# Substitutions in a minibinder against the UPF0311 protein FNB15_08555

A tryptophan with arginines for neighbors is the landmark of this site on the bacterial UPF0311 protein FNB15_08555. It sits on a surface made mostly of strands, against which a helical minibinder of 66 residues is modeled. All structures and binding effects here are computed estimates, and none has been checked by experiment.

Target sequence: MLTPVFELAVEVGVPQSVGRDAAGERRCVPITGGAVTGKLSGVVLAGGADWQVLRPDGLADLDARYMLKLDADSPGGAAQVEVWSRGLRIGPAEVMAKLARGERVDPSSYYMRTAMRFETAAPDLQWLVQRLHVGFGERTPDQVRLKVYSVD

Starting binder: SSEELIRRLEALLQRPGVSPTMRILIPNLIQFLRDARGSPDEPEIQEIVQLLIAFLEDMLERAESH

Backbone model:
Amino acid sequence: MLTPVFELAVEVGVPQSVGRDAAGERRCVPITGGAVTGKLSGVVLAGGADWQVLRPDGLADLDARYMLKLDADSPGGAAQVEVWSRGLRIGPAEVMAKLARGERVDPSSYYMRTAMRFETAAPDLQWLVQRLHVGFGERTPDQVRLKVYSVD
Amino acid sequence: SSEELIRRLEALLQRPGVSPTMRILIPNLIQFLRDARGSPDEPEIQEIVQLLIAFLEDMLERAESH
């Protein structure tokens, strides 16, 4: 059973690339802020990043690490939560080219999923720590948006 | 197939780096697959489980590289 928990709107900056070779393009996409809404509420802290490999076959291999700061009135209070997110984005070459140019596309036209794990010392958030999660993603020019579900 | 994915998950439990947390997570993921058998959602759930298996493998590799 996939249970909805919260949504992330992760603000991202300009990708910083090491260039493209036969193995693909390695790049770092800085995380600059964002919002947490749903069963948890708060902000995404700046300072994280998504370390990506854009493979020659068109698959983007995603590896993000960042922090959330929850609102005082959220479950968990003003706790901080570490996020580790590993996933992929793939779709038709024309759609992926539109995303690369910074165009907004319908998220149903491609596949973006992340496995997610959360860590925090907050005692009332241990249910979050002790479950795997899946993010259903959308890439827009300045955000990665994730609908986060727990695997129950 | 779901049977193949379950066998991969069971094999992960035998790895020497398996933590108490993984001993909770892996059986839950096996049950997630079993609950999806025969449903119209089974192919998508198999894709989700493949993603989660790769994540679990990464966790184990980090633990084993100490």

Initially, the binder's helix 3 lays I48, L51, L52, F55 and L56 across a patch that includes target A115, L132 and V134. Farther along, binder D58, M59 and R62 meet the tryptophan, target W84. From helix 2, L25 touches target Q130, R131 and L132, while F32 reaches target M1, L2 and V151. Each step is compared with the working design, meaning the best one so far.

## Step 1: N28→R and D58→E

With N28→R and D58→E, predicted affinity is higher, and both are carried forward. Binder E58 keeps the aspartate's packing against target W84 and its salt bridge to R86, though it approaches the negative D63. Binder position 28, previously without a steady contact, now puts a positive charge near target R131. Added like-charge neighbors do not explain a gain, and neither substitution can be credited alone.

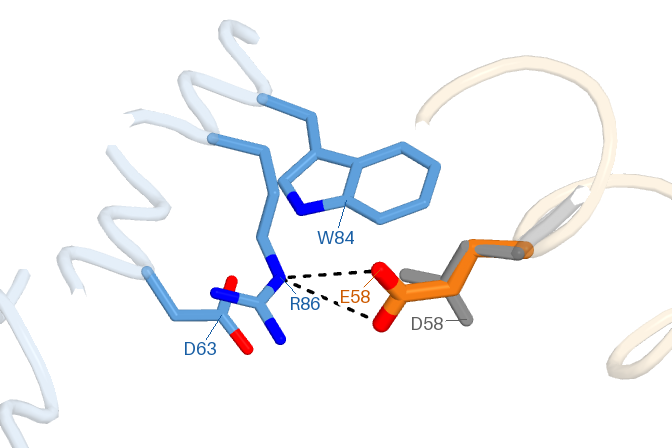
D58→E beside target D63, W84 and R86, with the old side chain gray, the new one orange and target residues blue. Here and below, any dashes link polar atoms that lie close in one sampled model; only those that persist from model to model count as bonds in the text.

## Step 2: D41→E and H66→Q

D41→E with H66→Q ranks about the same, so the working design stays. Binder position 41 in helix 3 and position 66 at the chain's end make no lasting target contact in either form.

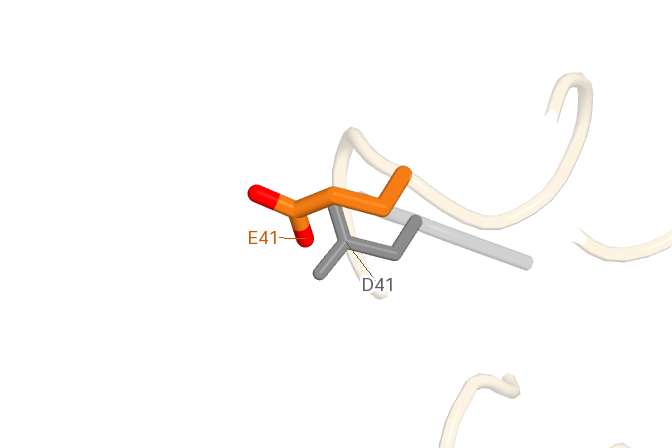
D41→E, with no target residue close enough to draw.

## Step 3: G17→A

G17→A leaves predicted affinity essentially unchanged and is not kept. Alanine restricts a backbone more than glycine does, but neither engages the target from this binder loop.

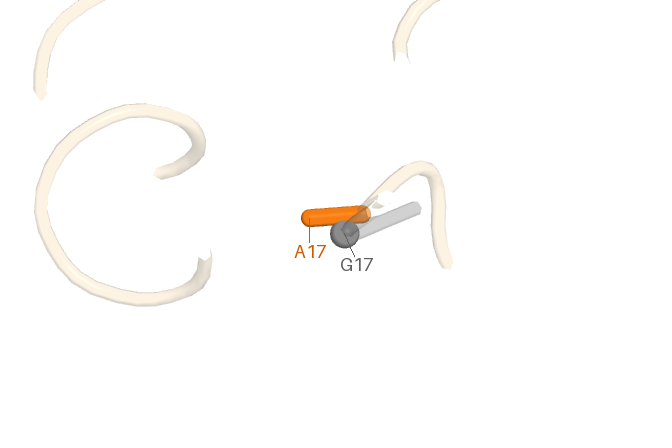
G17→A, with no target residue near enough to show.

## Step 4: S65→A

S65→A performs on a par with the working design in silico and is set aside. It removes a hydroxyl at the end of helix 3, where neither side chain has a steady target partner.

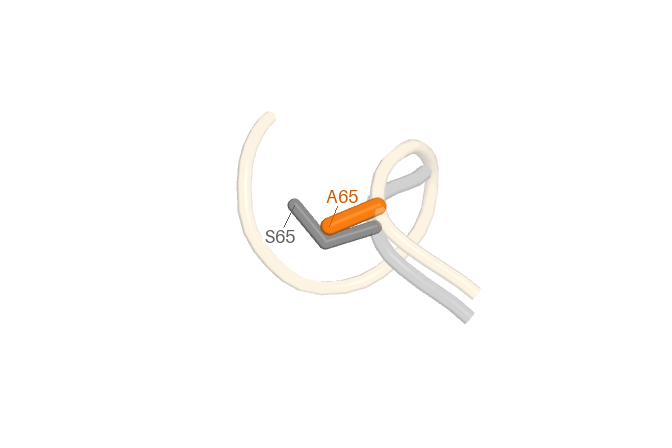
S65→A, with no target residue within drawing range.

## Step 5: F32→V and L52→V

Together, F32→V and L52→V rank far lower and are dropped. Binder F32 had rested against target M1 and L2, and binder L52 against target A115, L132 and V134. The variant cannot be placed reliably on the target. Valine is shorter than either residue and less favorable in a helix, so lost packing is a plausible cause at one or both positions.

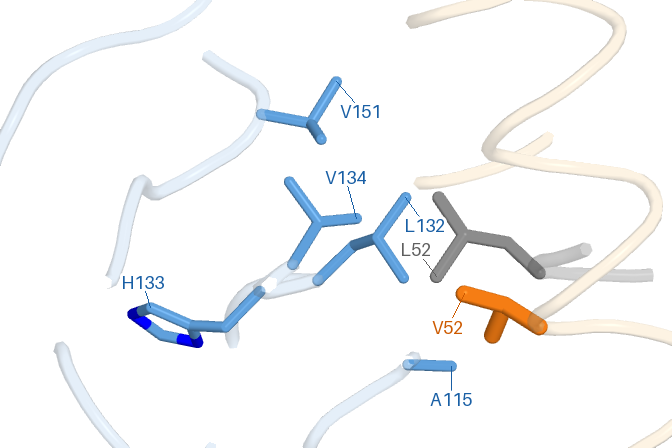
L52→V among target A115, L132, H133, V134 and V151.

## Step 6: L25→Q and E57→A

The variant with L25→Q and E57→A outperforms the working design in silico and replaces it. Binder L25 touched target L132, whereas Q25 lies against both R131 and L132. Glutamine may suit this partly polar loop because it can pack while exposing an amide to water. Binder position 57 has no steady contact either way, but alanine could help by stabilizing helix 3.

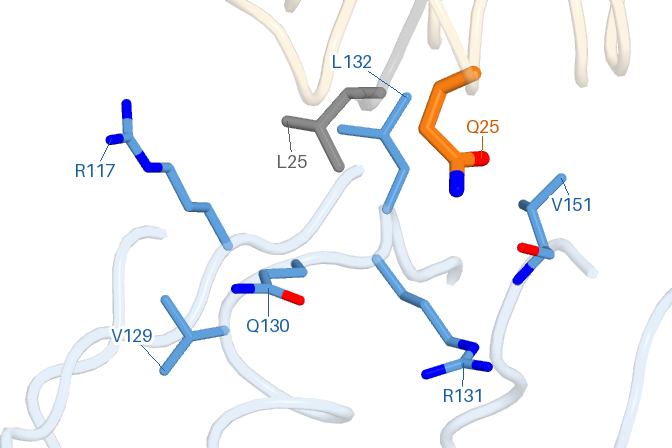
L25→Q with target R117, V129, Q130, R131, L132 and V151.

## Step 7: F32→M, L51→W and L52→W

Predicted affinity is far lower with F32→M, L51→W and L52→W, and none is retained. Binder L51 had fitted against target R113, T114 and A115, beside the patch under binder L52, while F32 covered target M1 and L2. No dependable binding arrangement emerges. Adjacent tryptophans may be too bulky for helix 3 to settle on the strands, although losing the ring at 32 could also matter.

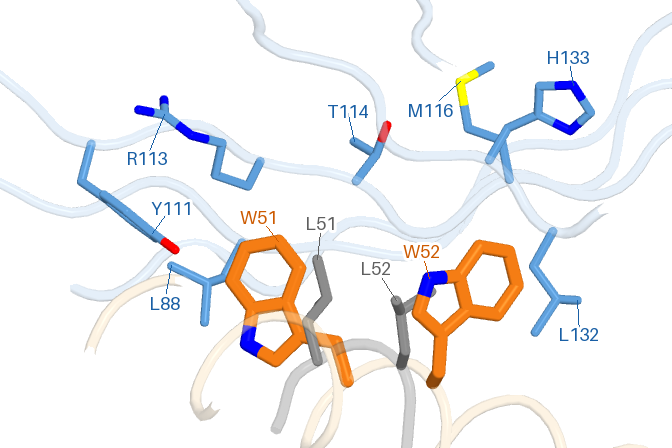
L51→W and L52→W with target L88, Y111, R113, T114, M116, L132 and H133.

## Step 8: F55→A

F55→A ranks far lower, so phenylalanine stays. From helix 3, its ring had touched target W84, R86, A115, M116, R117 and L132, and with alanine the binder's placement becomes uncertain. This single substitution isolates the importance of F55. A broad ring can lie against both hydrophobic groups and arginine side chains, a surface that a methyl group presumably cannot cover.

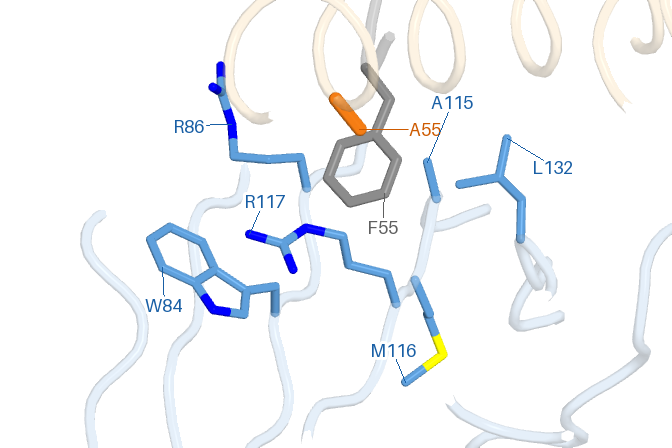
F55→A amid target W84, R86, A115, M116, R117 and L132.

## Step 9: R28→N and M59→R

R28→N with M59→R underperforms by a wide margin in silico and is discarded. Binder M59 had packed against target W84 and R117. Arginine keeps only R117, bringing like charges together, and binder F55 and E58 also lose W84. Binder N28 only grazes target R131, while L29 picks up target L132. Repulsion may disturb the packing around the tryptophan, but the reversion at 28 could share the blame.

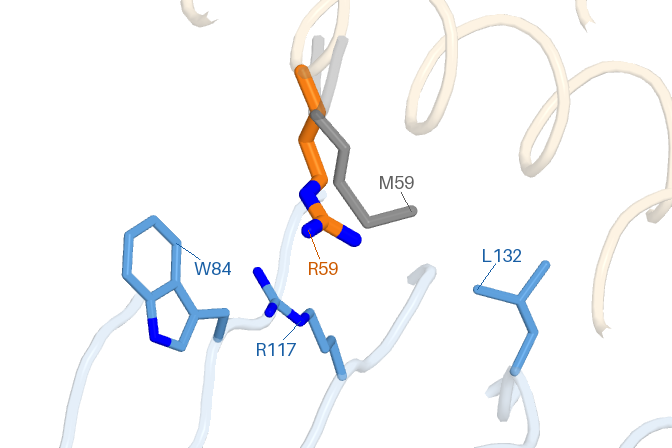
M59→R near target W84, R117 and L132.

## Step 10: S19→T and T21→I

The ranking hardly moves with S19→T and T21→I, and neither is adopted. Binder loop position 19 remains without a steady partner. Position 21 in helix 2 touches target Q130 as either residue, so extra hydrophobicity seems to offer little beside that polar side chain.

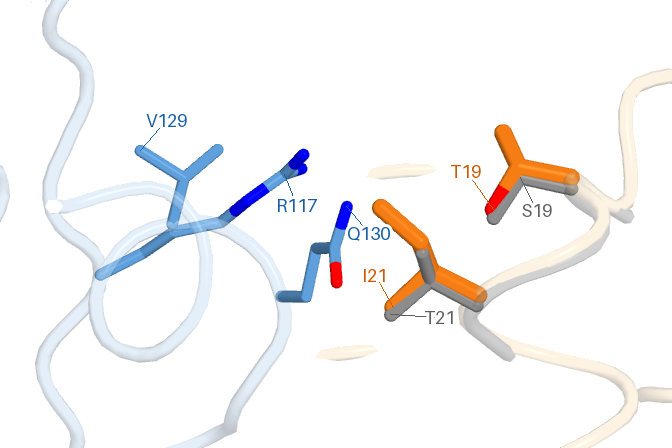
T21→I and S19→T with target R117, V129 and Q130.

## Step 11: L56→F, E58→Y and R62→K

Combining L56→F, E58→Y and R62→K gives much lower predicted affinity, and the working design stands. Binder L56 had contacted target L132, binder E58 and R62 both lay against target W84, and E58 paired with target R86. Tyrosine cannot make that salt bridge, and phenylalanine may crowd position 56. Without a trustworthy model of the complex, these remain possibilities.

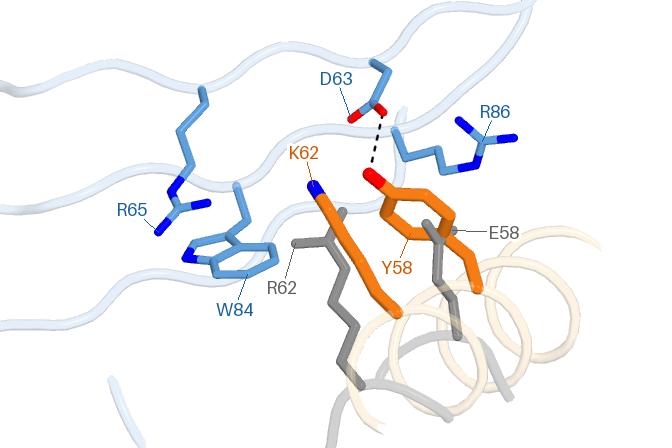
E58→Y and R62→K beside target D63, R65, W84 and R86.

## Step 12: I45→A

I45→A ranks higher and joins the working design. Neither residue at this helix 3 position holds a target contact, but contacts shift elsewhere. Binder Q25 gains a hydrogen bond to the backbone of target V129, T21 moves from target Q130 to V129, and I24 picks up target Q130. Binder L52 loses target V134. The smaller side chain may let the helices settle differently, helping indirectly.

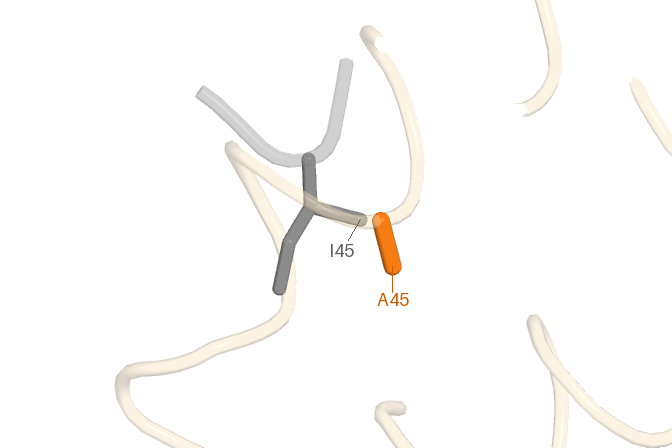
I45→A, with no target residue close enough to appear.

## Step 13: L51→K and R62→I

With L51→K and R62→I, the design ranks far lower, and both are rejected. Binder L51 had covered target R113, T114 and A115, while R62 touched target W84 and by now formed a salt bridge with target D63. The variant has no reliable bound position. Lysine would put a positive charge into a packed spot beside target R113, a likely cost that cannot be separated from the change at 62.

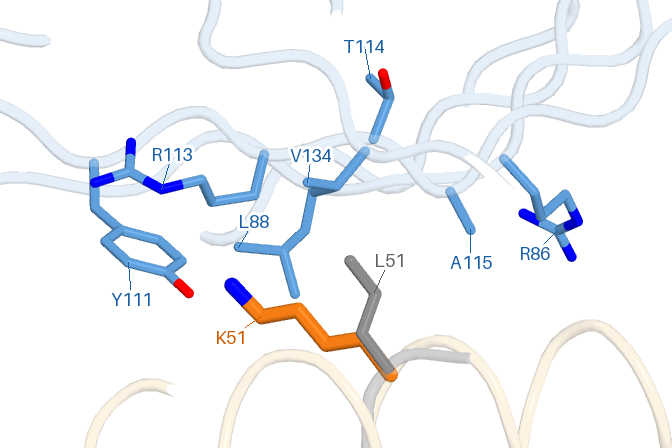
L51→K laid onto the earlier design's pose, with target R86, L88, Y111, R113, T114, A115 and V134.

## Step 14: L9→A, E47→R and R62→L

Predicted affinity is higher after L9→A, E47→R and R62→L, and all three are carried forward. Binder L62 still lies against target W84, giving up the salt bridge to D63 but also removing a positive charge near target R65. Leucine may simply be a comfortable neighbor for the indole ring.

Binder R47 keeps its packing against target Y111 but loses the glutamate's hydrogen bond, and binder E44 now touches and hydrogen-bonds to that tyrosine. Binder L29 trades target V151 for L132, while T21 and R28 lose packing against target V129 and R131, respectively. Position 9 in helix 1 stays out of the interface. Which substitution drives the gain is unresolved.

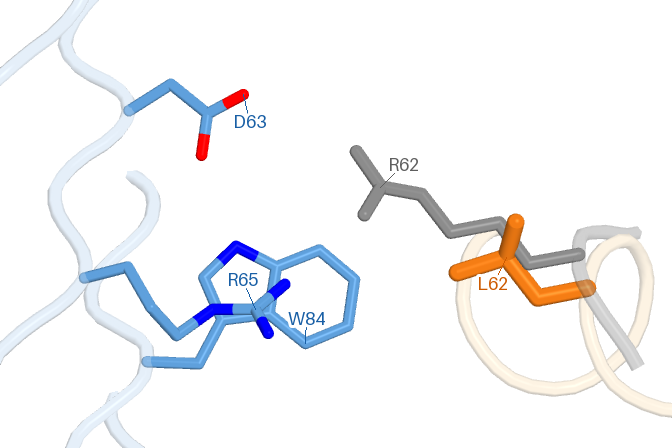
R62→L beside target D63, R65 and W84.

## Step 15: L29→K and F55→Y

L29→K plus F55→Y underperforms heavily in silico and is not kept. Binder L29 had touched target L132, and F55 sat among target W84, R86, A115, M116 and R117. The new complex is too uncertain to read. Both substitutions add polar groups to packed positions, so the cost could come from burying the charge, the hydroxyl or both.

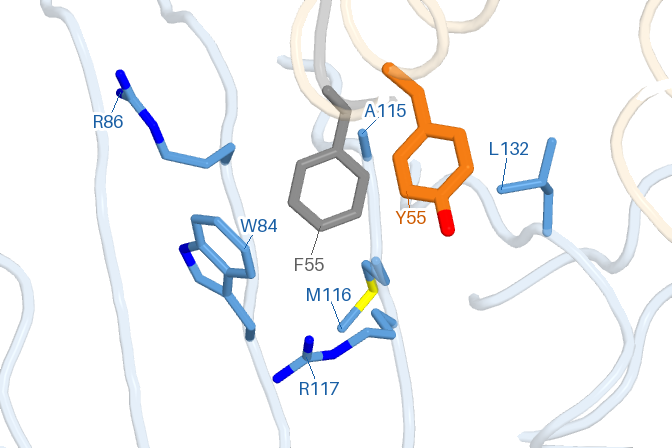
F55→Y laid onto the earlier design's pose, among target W84, R86, A115, M116, R117 and L132.

## Step 16: L52→F and F55→D

The pair L52→F and F55→D ranks lower, leaving the working design in place. Binder D55 exchanges the ring's broad packing for a salt bridge to target R117. Binder F52 retains target A115 and L132 and adds H133 and V151. Meanwhile, binder L51 leaves target T114 and A115 and gains L88, and binder I48 loses target F136. The new contacts may partly offset the missing ring, since the setback is milder than with F55→A.

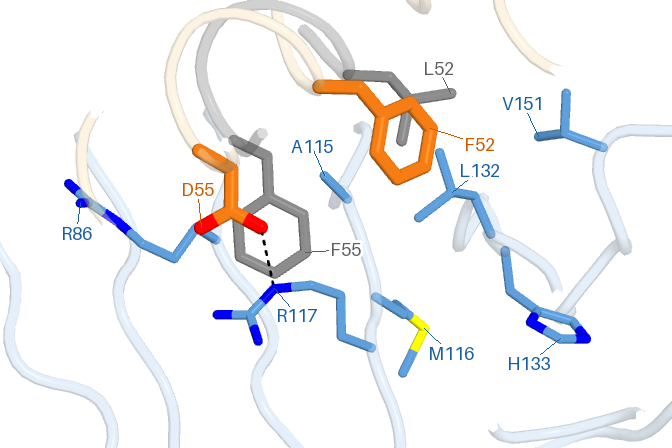
L52→F and F55→D with target R86, A115, M116, R117, L132, H133 and V151.

## Step 17: R28→Y and E58→R

R28→Y and E58→R make predicted affinity far lower and are dropped. Binder R28 had been near target R131, and E58 had packed against target W84 while pairing with R86. No convincing complex is modeled. Reversing the charge at 58 would turn that attraction into repulsion, though the tyrosine at 28 may contribute too.

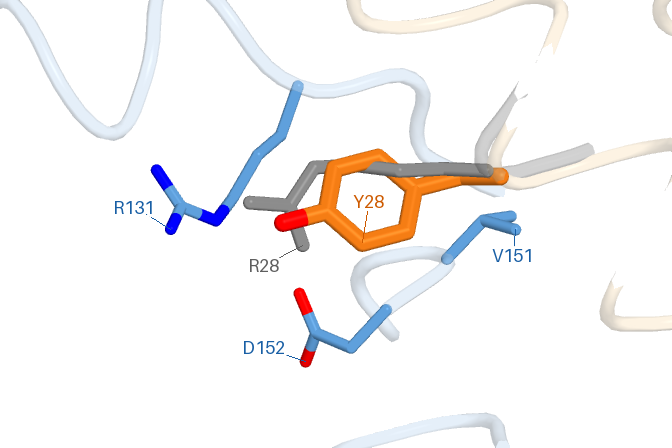
R28→Y laid onto the earlier design's pose, near target R131, V151 and D152.

## Step 18: L56→F and M59→I

A much lower rank follows L56→F and M59→I, so neither is retained. Binder F56 touches target L132 as leucine did, while I59 keeps target W84 but loses R117. Branched isoleucine may lack methionine's reach, or the new ring may fit poorly. The modest contact change does not fully explain so large a drop.

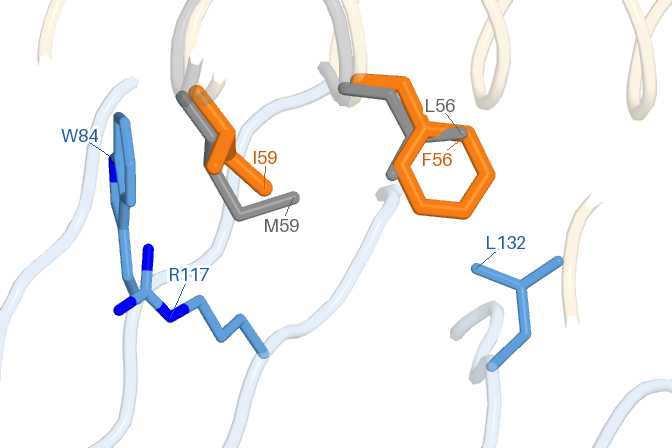
M59→I and L56→F with target W84, R117 and L132.

## Step 19: L52→Y

On its own, L52→Y underperforms severely in silico, and leucine stays. Binder L52 had rested on target A115 and L132, and the tyrosine variant cannot be positioned with confidence. Phenylalanine found contacts here in step 16, so size alone may not be the cause. The hydroxyl may be costly to bury, or a ring may fit only when binder position 55 is smaller.

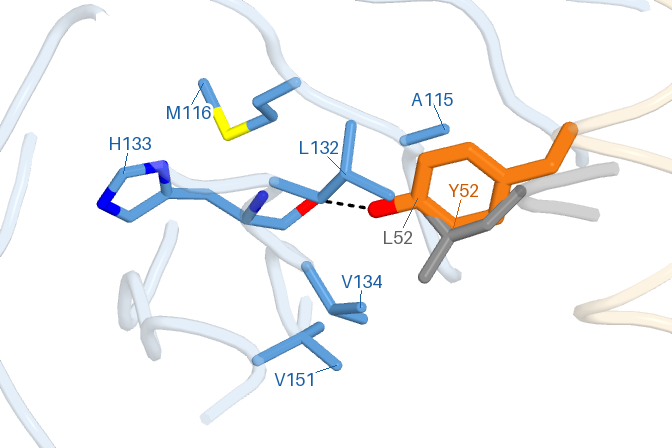
L52→Y among target A115, M116, L132, H133, V134 and V151.

## The resulting design and what this target wants

The best design is the one from step 14, which ranks far higher than the start and has a confidently predicted interface. It carries L9→A, L25→Q, N28→R, I45→A, E47→R, E57→A, D58→E and R62→L.

Final binder: SSEELIRRAEALLQRPGVSPTMRIQIPRLIQFLRDARGSPDEPEAQRIVQLLIAFLAEMLELAESH

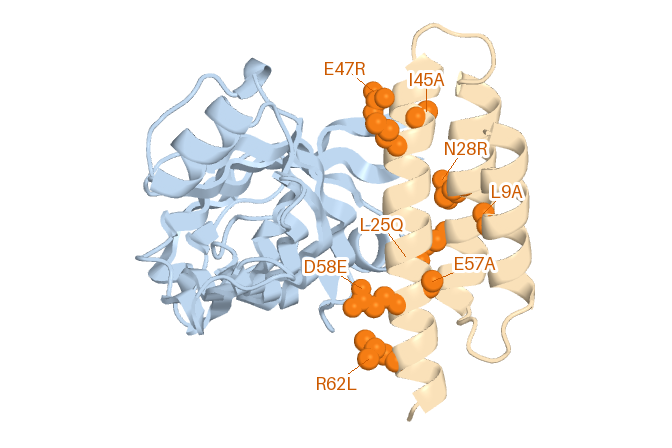
The whole final complex, with the target pale blue, the binder pale orange and side chains that differ from the start as orange spheres.

The predictions favor keeping the hydrophobic face of helix 3. The clearest evidence is for phenylalanine at binder position 55, among target W84, R86, A115 and R117, and leucine at 52, against target A115 and L132. Combined substitutions also support leucines at 51 and 56 and a flexible, neutral methionine at 59. Binder I48, never varied, extends this face to target V134 and F136.

Around that core, the models favor an acidic side chain at binder position 58 for target R86 and accept leucine at 62 against target W84. Binder E44, also never varied, meets target Y111 and R113. On helix 2, the preferred design combines hydrophobic L29 and F32 with polar Q25 beside target Q130 to L132. Away from direct contact, alanine is favored over isoleucine at binder position 45.

The predictions argue against alanine at binder position 55 and tyrosine at 52. Less certainly, because other substitutions came with them, they discourage resizing the core leucines, adding polar groups at 29 or 55, and placing positive charges at 51, 58 or 59, where the binder faces the target's arginines.